A lysine at the end of a glycine-rich loop is the signature of this site on guanylate kinase from Cyclophyllidea. That loop, the P-loop, normally cradles the phosphates of ATP. Our binder is a nanobody of 117 residues. The structures and the effects on binding are all computed, and none has been tested by experiment.

Here is the target: MSSDTSVISKEEPQCQREVEKASHSKAVPLVICGPSGSGKSSIIERLLHRNPNVFKVCISHTTRQKRPNEIDGKDYIFVTKEEFQAAIKRNEFVEFAVFSGNYYGTSKEQMEKVIQEEKVCIFELDTQGVEQIRKTGINPICVFIRPRNYAILEKRLRTYSVESEEHILQRLAIAHHEMQYALDEEVFDKVVTNENLESAVREIEFFLQQDERLHHLFTESRTPSKPATKKHYQQ

And here is the starting nanobody: QVQLVESGGGLVQSGDSLRLSCTASGRIFSESTMGWYRQAPGKRRELVADITIFGRTNYADSVKGRFTISRDNTKDTVYLQMNSLKPEDTAVYYCNAFNKDLNVDYWGKGTQVTVSS

The predicted pose of the binder on its target:
Amino acid sequence: MSSDTSVISKEEPQCQREVEKASHSKAVPLVICGPSGSGKSSIIERLLHRNPNVFKVCISHTTRQKRPNEIDGKDYIFVTKEEFQAAIKRNEFVEFAVFSGNYYGTSKEQMEKVIQEEKVCIFELDTQGVEQIRKTGINPICVFIRPRNYAILEKRLRTYSVESEEHILQRLAIAHHEMQYALDEEVFDKVVTNENLESAVREIEFFLQQDERLHHLFTESRTPSKPATKKHYQQ
Amino acid sequence: QVQLVESGGGLVQSGDSLRLSCTASGRIFSESTMGWYRQAPGKRRELVADITIFGRTNYADSVKGRFTISRDNTKDTVYLQMNSLKPEDTAVYYCNAFNKDLNVDYWGKGTQVTVSS
């Protein structure tokens, strides 16, 4: 009877504890959701510009073909459907969704990279992604960006899009659905109407600065240096 | 109707500099990430550099330290300063405007840059 051969059990508890500790003590992510054309991307870019040491975008994977204007690793991480499905089976995503026949998802690896930099990971998600991340133990701050009104959104789509009438109507129907979804108070911590970019961004910053998990990141980011250019901030 | 007009291309010697400019018509410039792409014969179009609406830049590894992108929102113009040009920089250079919020993009017709050895 050799019971000494059962030392195998020591390996698993130590590994799991180290992983849990690494993910347990980090800043909470920020989720930005809203219909296409609501100004989500401009708001995110302005947040990053105003707070360069606080935020970093959490880049999604997609199976959609890269557009000529997109950069692999910056706008998306472009993969095949087979690669995406394999990653799903390996449980490598925080969230994923299907939109217009293509997969979109944010990997645990991308989130962990930002957390290791001690920054707030920004997720730009649709409502499917919001539903999934809310069911995790991550407890993100979820902000919904709404347009001033549907007429403005429709005008922008029709002015700048080269899409067919059918595709424009589909985008408007999706926007309507997303706006109805945002009425659920338990889904979003804050709903911001984007009537003025600077005002919307300041509203989000003020809201985040009140969160006990995040406020210290804003005070620390003020200390080291101030570039001299204040002319861009007069509104 | 959005139009992008490139200028500043030409034939130069290895080691020379060129400055490309691209002017946008319409109101899309101030809401768009502006970029320069290039396509050499027999190759795919590739990103050279881009610049966001608030001035954050990104560069292809092959041009870092030699090329500088900038934008002037008062003139609706994006620039590419190309220093220390090499024969492998020979390509048609295209201006791009991308509005991510609306998921639309526009392309210029391109300007030829040729770098002789």
């Amino acid at each position: 009877m050799s019971s000494d051969t059962s030392v195998i059990s020591k390996e698993e508890p130590q590994c799991q504890r180290e992983v849990e500790k690494a993910s347990h003590s980090k800043a909470v992510p920020l989720v930005i959701c809203g219909p296409s054309g609501s100004g989500k991307s401009s708001i995110i870019e302005r947040l990053l510009h105003r707070n360069p040491n606080v935020f970093k975008v959490c880049i999604s994977h997609t199976t959609r073909q890269k557009r000529p204007n997109e950069i692999d690793g910056k706008d998306y991480i472009f993969v095949t459907k087979e690669e995406f499905q394999a990653a799903i089976k390996r449980n490598e995503f925080v969230e994923f969704a299907v939109f217009s026949g293509n997969y979109y998802g944010t990997s645990k690896e991308q989130m962990e990279k930002v957390i290791q930099e001690e920054k707030v990971c920004i997720f730009e998600l649709d409502t499917q992604g919001v539903e999934q991340i809310r069911k995790t133990g991550i407890n993100p701050i979820c902000v919904f960006i709404r347009p001033r009104n549907y007429a403005i959104l429709e005008k922008r789509l029709r002015t700048y899009s080269v899409e067919s009438e059918e595709h424009i109507l589909q985008r408007l129907a999706i926007a309507h659905h997303e706006m109805q979804y945002a009425l659920d108070e338990e889904v979003f911590d804050k709903v911001v109407t984007n009537e003025n970019l600077e005002s919307a961004v300041r509203e989000i910053e003020f809201f985040l600065q009140q969160d006990e998990r995040l406020h210290h990141l804003f005070t620390e980011s003020r200390t080291p240096s101030k570039p001299a250019t204040k002319k861009h901030y007069q509104q | 109707q959005v139009q992008l007009v490139e200028s500043g291309g030409g034939l130069v010697q290895s080691g020379d500099s060129l400055r490309l400019s691209c002017t946008a018509s319409g109101r899309i410039f101030s809401e768009s990430t502006m970029g320069w792409y290039r396509q050499a014969p027999g190759k795919r179009r590739e990103l050279v550099a881009d610049i966001t609406i608030f001035g954050r830049t990104n560069y292809a590894d092959s041009v870092k330290g030699r090329f500088t992108i900038s934008r002037d929102n008062t003139k609706d113009t994006v620039y590419l300063q190309m220093n220390s040009l090499k024969p492998e920089d020979t390509a048609v250079y295209y201006c791009n405007a991308f509005n991510k919020d609306l998921n639309v993009d526009y392309w210029g017709k391109g300007t030829q840059v040729t770098v002789s050895s």

Numbering runs sequentially along each chain, without an antibody numbering scheme. At the outset, the nanobody's CDR3 meets the target's P-loop, Ser36 to Ser42, including that lysine, Lys40. CDR2 lies along the following helix, around target Glu45, while CDR1 and CDR3 flank target Tyr160. Each candidate mutates the nanobody and is compared with the baseline, the best design so far.

## Candidate 1: positions 56 and 99

We begin with R56I in CDR2 and N99D in CDR3. Arg56 forms a salt bridge with target Glu45, and Asn99 only grazes target Arg156.

The candidate ranks lower. It has no reliable pose, so we cannot read its contacts. Isoleucine cannot keep the salt bridge, but the added charge at 99 could equally be responsible.

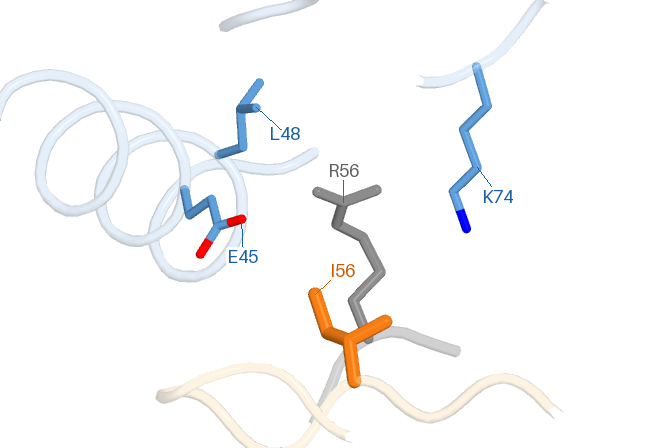
R56I is shown near Glu45, Leu48 and Lys74, with the old side chain gray, the new one orange and target residues blue. In every panel, a dashed line is a polar contact in that particular model; the description keeps to bonds found in a majority of the models.

## Candidate 2: position 102

L102Y is a single mutation in CDR3. Leu102 rests against target Gly37, Arg156 and Tyr160, and its backbone hydrogen-bonds to target Arg171.

The mutation is predicted to be deleterious, and the complex is uncertain. Perhaps the larger ring does not fit with the nanobody seated as it is here.

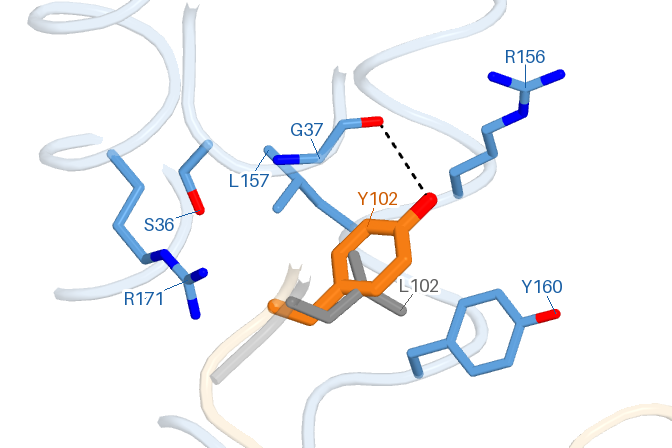
L102Y is shown with target Gly37, Arg156, Leu157, Tyr160 and Arg171.

## Candidate 3: positions 54, 102 and 105

Next come F54Q, L102G and D105H. Phe54, in CDR2, lies across target Glu45, Arg46, His49 and Leu197. Leu102 sits between the P-loop and target Tyr160, and Asp105 has no lasting partner.

This is a poorer predicted binder, again without a dependable pose. Stripping away two hydrophobic contacts is a plausible cause, though we cannot separate the mutations.

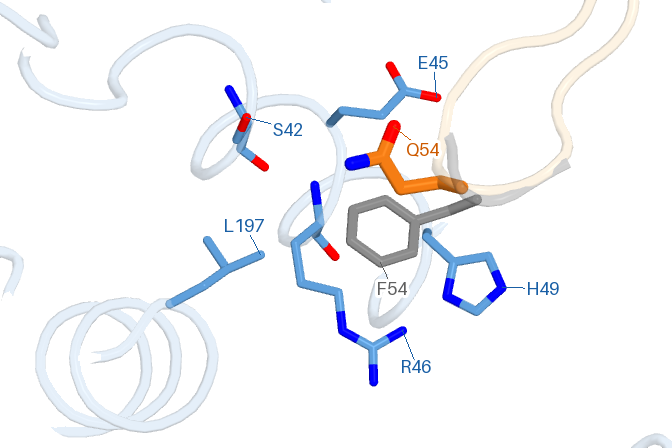
F54Q is overlaid on the earlier design's pose, beside target Glu45, Arg46, His49 and Leu197.

## Candidate 4: position 52

T52G removes a CDR2 side chain that touches target Glu45 and hydrogen-bonds to it.

The change is computed to be favorable, and it becomes the baseline. The pose shifts, Gly52 makes no steady contact, and the nanobody's Arg56 loses its salt bridge to Glu45. The contacts do not explain the gain. Possibly the branched threonine was restricting how CDR2 could settle.

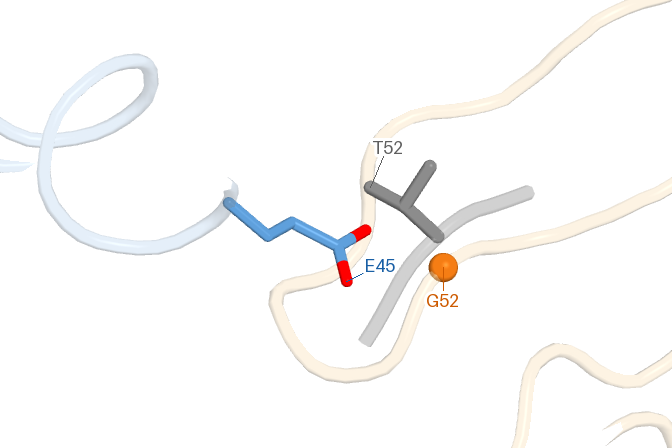
T52G is shown beside target Glu45.

## Candidate 5: positions 52, 53 and 101

Now we have G52T, I53V and D101R. Gly52 has no regular partner, and Ile53 leans on target Ser42. Asp101, in CDR3, sits in the P-loop, hydrogen-bonding to the backbone of target Lys40, Ser41 and Ser42 and to both serine side chains.

The candidate ranks far lower, with no trustworthy pose. A P-loop points its backbone NH groups inward to hold an anion, so a long, positive arginine is the main suspect. Restoring Thr52 may add to the cost.

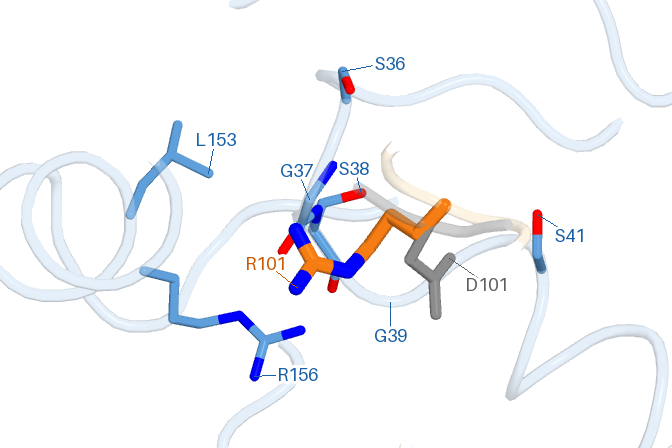
D101R is overlaid on the earlier design's pose, among target Ser36 to Gly39, Ser41 and Arg156.

## Candidate 6: positions 54 and 101

F54Q returns, paired with D101E. Phe54 covers the target helix from Glu45 to His49, and Asp101 holds the P-loop hydrogen bonds.

Together they are predicted to be strongly deleterious, and no clear pose emerges. Glutamate keeps the charge but adds a carbon, while glutamine gives up the ring. Disturbing both contact points at once may be too much.

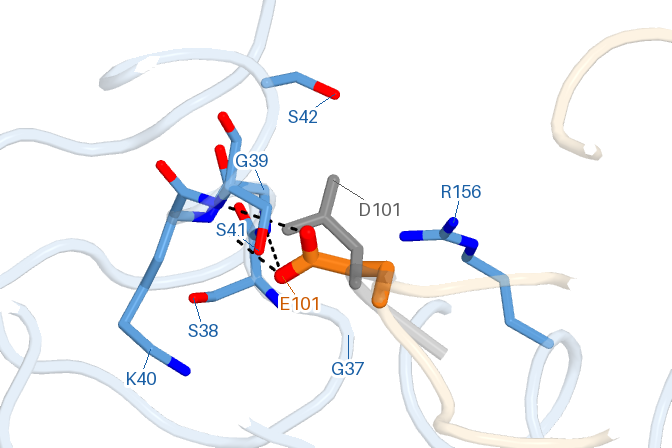
D101E is shown with target Gly37 to Ser42 and Arg156.

## Candidate 7: positions 33, 52 and 54

This candidate combines T33D in CDR1 with G52T and F54Y. Neither Thr33 nor Gly52 steadily touches the target, while Phe54 contacts the helix and target Leu197.

The result is a much poorer predicted binder whose placement is unresolved. Asp33 might be repelled by target Glu45, and Thr52 reverses an earlier gain, so we cannot judge Tyr54 separately.

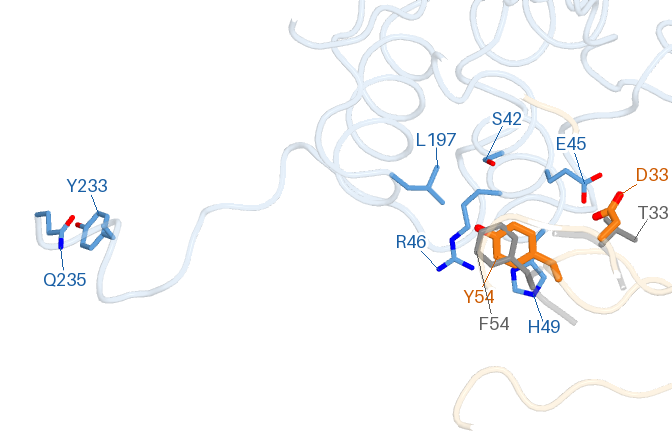
F54Y and T33D are shown with target Ser42, Glu45, Arg46, His49 and Leu197.

## Candidate 8: positions 30, 52 and 106

Consider S30W in CDR1, G52L in CDR2 and Y106F in CDR3. Ser30 and Gly52 lack stable contacts, and Tyr106 hydrogen-bonds to the backbone of target Tyr160.

The combination is computed to be unfavorable. Trp30 finds no steady partner, Leu52 meets target Glu45, and Phe106 lies against Tyr160 without the hydrogen bond. The nanobody's Ile53 also leaves target Ser42, and its Asp101 loses the bond to that serine's backbone. Trading polar bonds for nonpolar contact may be the problem.

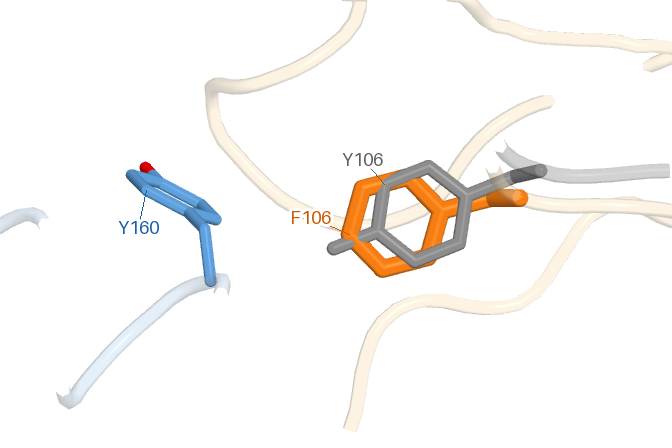
Y106F is shown beside target Tyr160.

## Candidate 9: positions 52 and 56

G52R and R56P both lie in CDR2, where neither Gly52 nor Arg56 currently holds on to the target.

The pair ranks higher and is carried forward. Arg52 forms a salt bridge with target Glu45, while Pro56 makes no steady contact. The nanobody's Asp101 exchanges its contacts with target Ser41 for bonds to the backbone of Gly37 and Ser38. The charge pairing probably helps, though proline may also contribute by stiffening the loop.

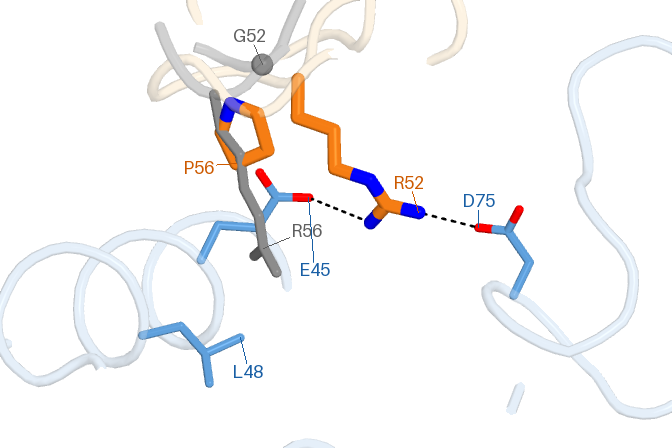
G52R and R56P are shown with target Glu45, Leu48 and Asp75.

## Candidate 10: positions 31 and 54

Here E31R joins F54Y. Glu31, in CDR1, forms a salt bridge with target Arg156, and Phe54 still lies along the helix.

The candidate falls far lower in rank, and its pose cannot be trusted. Reversing the charge beside Arg156 would turn attraction into repulsion in this arrangement, although the new hydroxyl at 54 may matter too.

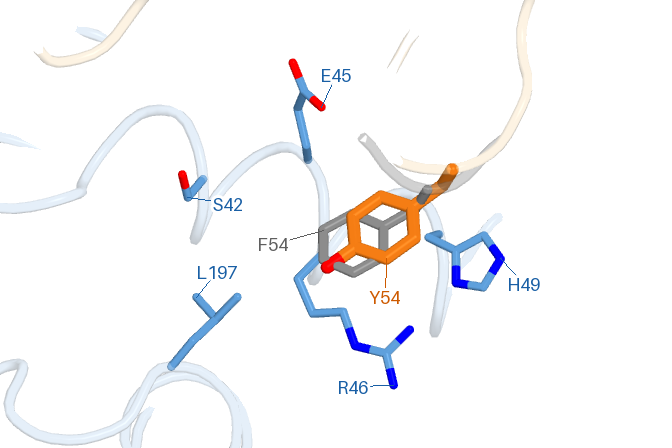
F54Y is shown among target Ser42, Glu45, Arg46, His49 and Leu197.

## Candidate 11: positions 27 and 98

We turn to R27Y in CDR1 and F98R in CDR3. Arg27 just brushes target Tyr160, and Phe98 has no consistent target contact.

These are computed to be strongly unfavorable. Tyr27 does settle against Tyr160, and Arg98 finds no partner, so the contacts leave the drop unexplained. One possibility is that Phe98 supports the shape of CDR3.

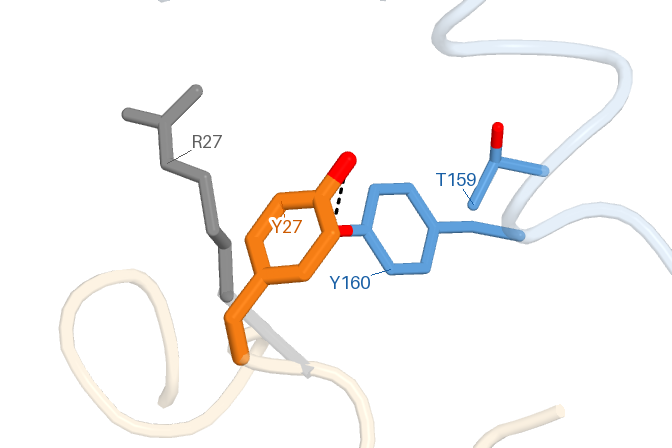
R27Y is shown beside target Thr159 and Tyr160.

## Candidate 12: positions 33, 54 and 102

T33Y, F54Y and L102Y put a tyrosine in each CDR. Thr33 has no steady partner, and Phe54 contacts the helix and target Leu197. Leu102 touches target Gly37 and Tyr160, with a backbone bond to Arg171.

This is a better predicted binder and our new baseline. The pose shifts, and Tyr33 hydrogen-bonds to target Glu45. Tyr54 keeps the helix contacts but leaves Leu197, while Tyr102 nestles among target Gly37, Arg156, Leu157 and Tyr160.

Elsewhere on the nanobody, Arg52 leaves Glu45 for the backbone of target Asn69, Phe98 reaches target Arg67, and Glu31 loses its salt bridge. Remember that L102Y alone ranked lower, as did both earlier candidates with F54Y. The new seating may be what accommodates these rings, but no single mutation can take the credit.

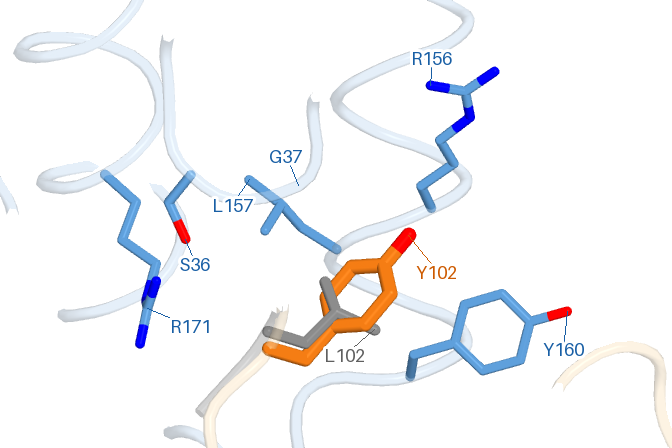
L102Y is shown with target Ser36, Gly37, Arg156, Leu157, Tyr160 and Arg171.

## Candidate 13: positions 31, 32 and 106

The mutations are E31R, S32A and Y106W. Glu31 now rests on target Ser42, Ser32 has no lasting contact, and Tyr106 bonds to the backbone of target Tyr160.

The set is predicted to be deleterious. In a shifted pose, Arg31 meets Tyr233 in the target's tail, and Ala32 remains unengaged. Trp106 touches Tyr160 without the hydrogen bond, and the nanobody's Val2 loses contact there. As with Phe106, the missing hydroxyl is a reasonable suspect.

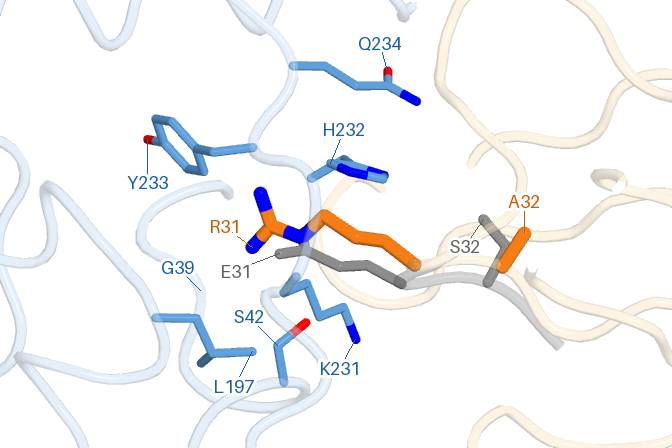
E31R and S32A are shown with target Gly39, Ser42, Leu197 and Lys231 to Gln234.

## Candidate 14: positions 31, 53 and 56

E31R now comes with I53V and P56F. Glu31 touches target Ser42, Ile53 touches target Glu45, and Pro56 has no regular partner.

The net effect is predicted to be neutral, so the baseline stays. The pose moves, leaving Arg31 and Val53 with only glancing contacts, while Phe56 reaches target Ile71 and Lys74. The nanobody's Gly26 gains a backbone bond to target Tyr160, but its Asp101 loses the bond to target Lys40. Gains and losses may cancel, and Arg31 appears tolerable with the Arg156 salt bridge already gone.

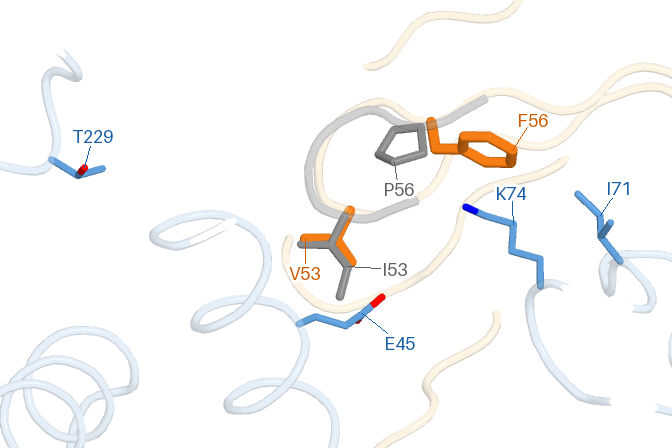
P56F and I53V are shown with target Glu45, Ile71 and Lys74.

## Candidate 15: positions 54, 101 and 102

Take Y54F, D101E and Y102A. Tyr54 lies on the helix, Asp101 bonds to the backbone of target Lys40 to Ser42, and Tyr102 fills the space between target Gly37 and Tyr160.

This candidate ranks lower. With the pose shifted, Phe54 regains target Leu197, and Glu101 bonds to the target backbone from Gly37 to Ser41 and forms a salt bridge with Lys40. Ala102, however, scarcely reaches Tyr160, and the nanobody's Val2 and Lys100 lose contacts. Glutamate can apparently fit the P-loop, so the emptied space at 102 is a likely cost.

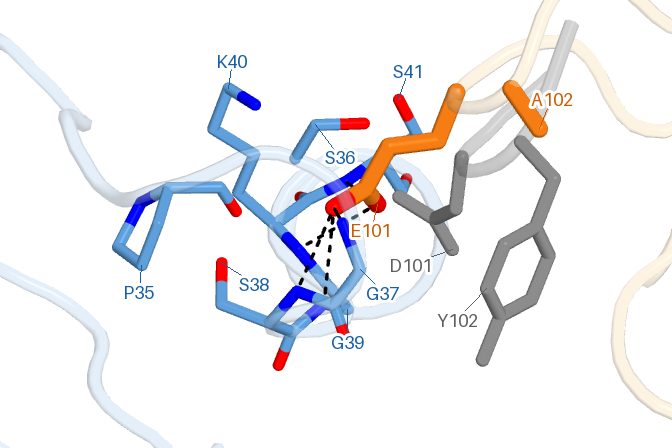
D101E and Y102A are shown with target Pro35 to Ser41.

## What the predictions favor

The best design overall is candidate 12: QVQLVESGGGLVQSGDSLRLSCTASGRIFSESYMGWYRQAPGKRRELVADIRIYGPTNYADSVKGRFTISRDNTKDTVYLQMNSLKPEDTAVYYCNAFNKDYNVDYWGKGTQVTVSS

It carries T33Y, T52R, F54Y, R56P and L102Y and ranks far higher than the start, with a moderately confident predicted interface.

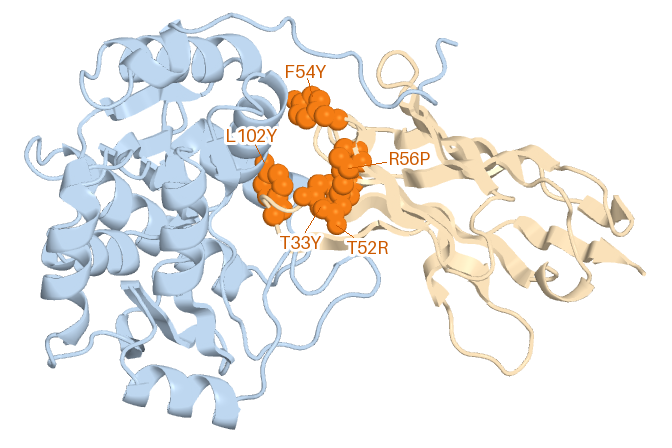
The final complex shows the target in pale blue, the nanobody in pale orange and side chains that differ from the start as orange spheres.

The predictions favor a carboxylate at nanobody position 101, where aspartate stands in for a phosphate in the P-loop. Beside it, they favor a large hydrophobic or aromatic side chain at 102, and a tyrosine at 106 to bond with the backbone of target Tyr160.

Along the target's Glu45 helix, they favor an aromatic ring at 54 and a hydrogen-bond donor such as Tyr33. The target's loop from Arg67 to Asp75 offers further charge pairs, with nanobody Asp105 meeting Arg67 and nanobody Arg52 meeting Asp75.

Avoid a positive charge at 101 or 98, a tiny residue at 102, glutamine at 54, threonine at 52 and loss of the hydroxyl at 106. Most of these warnings come from combined mutations, so they remain inferences. Tyrosines at 54 and 102 are favored only together with Tyr33, so judge each side chain in the company of its neighbors.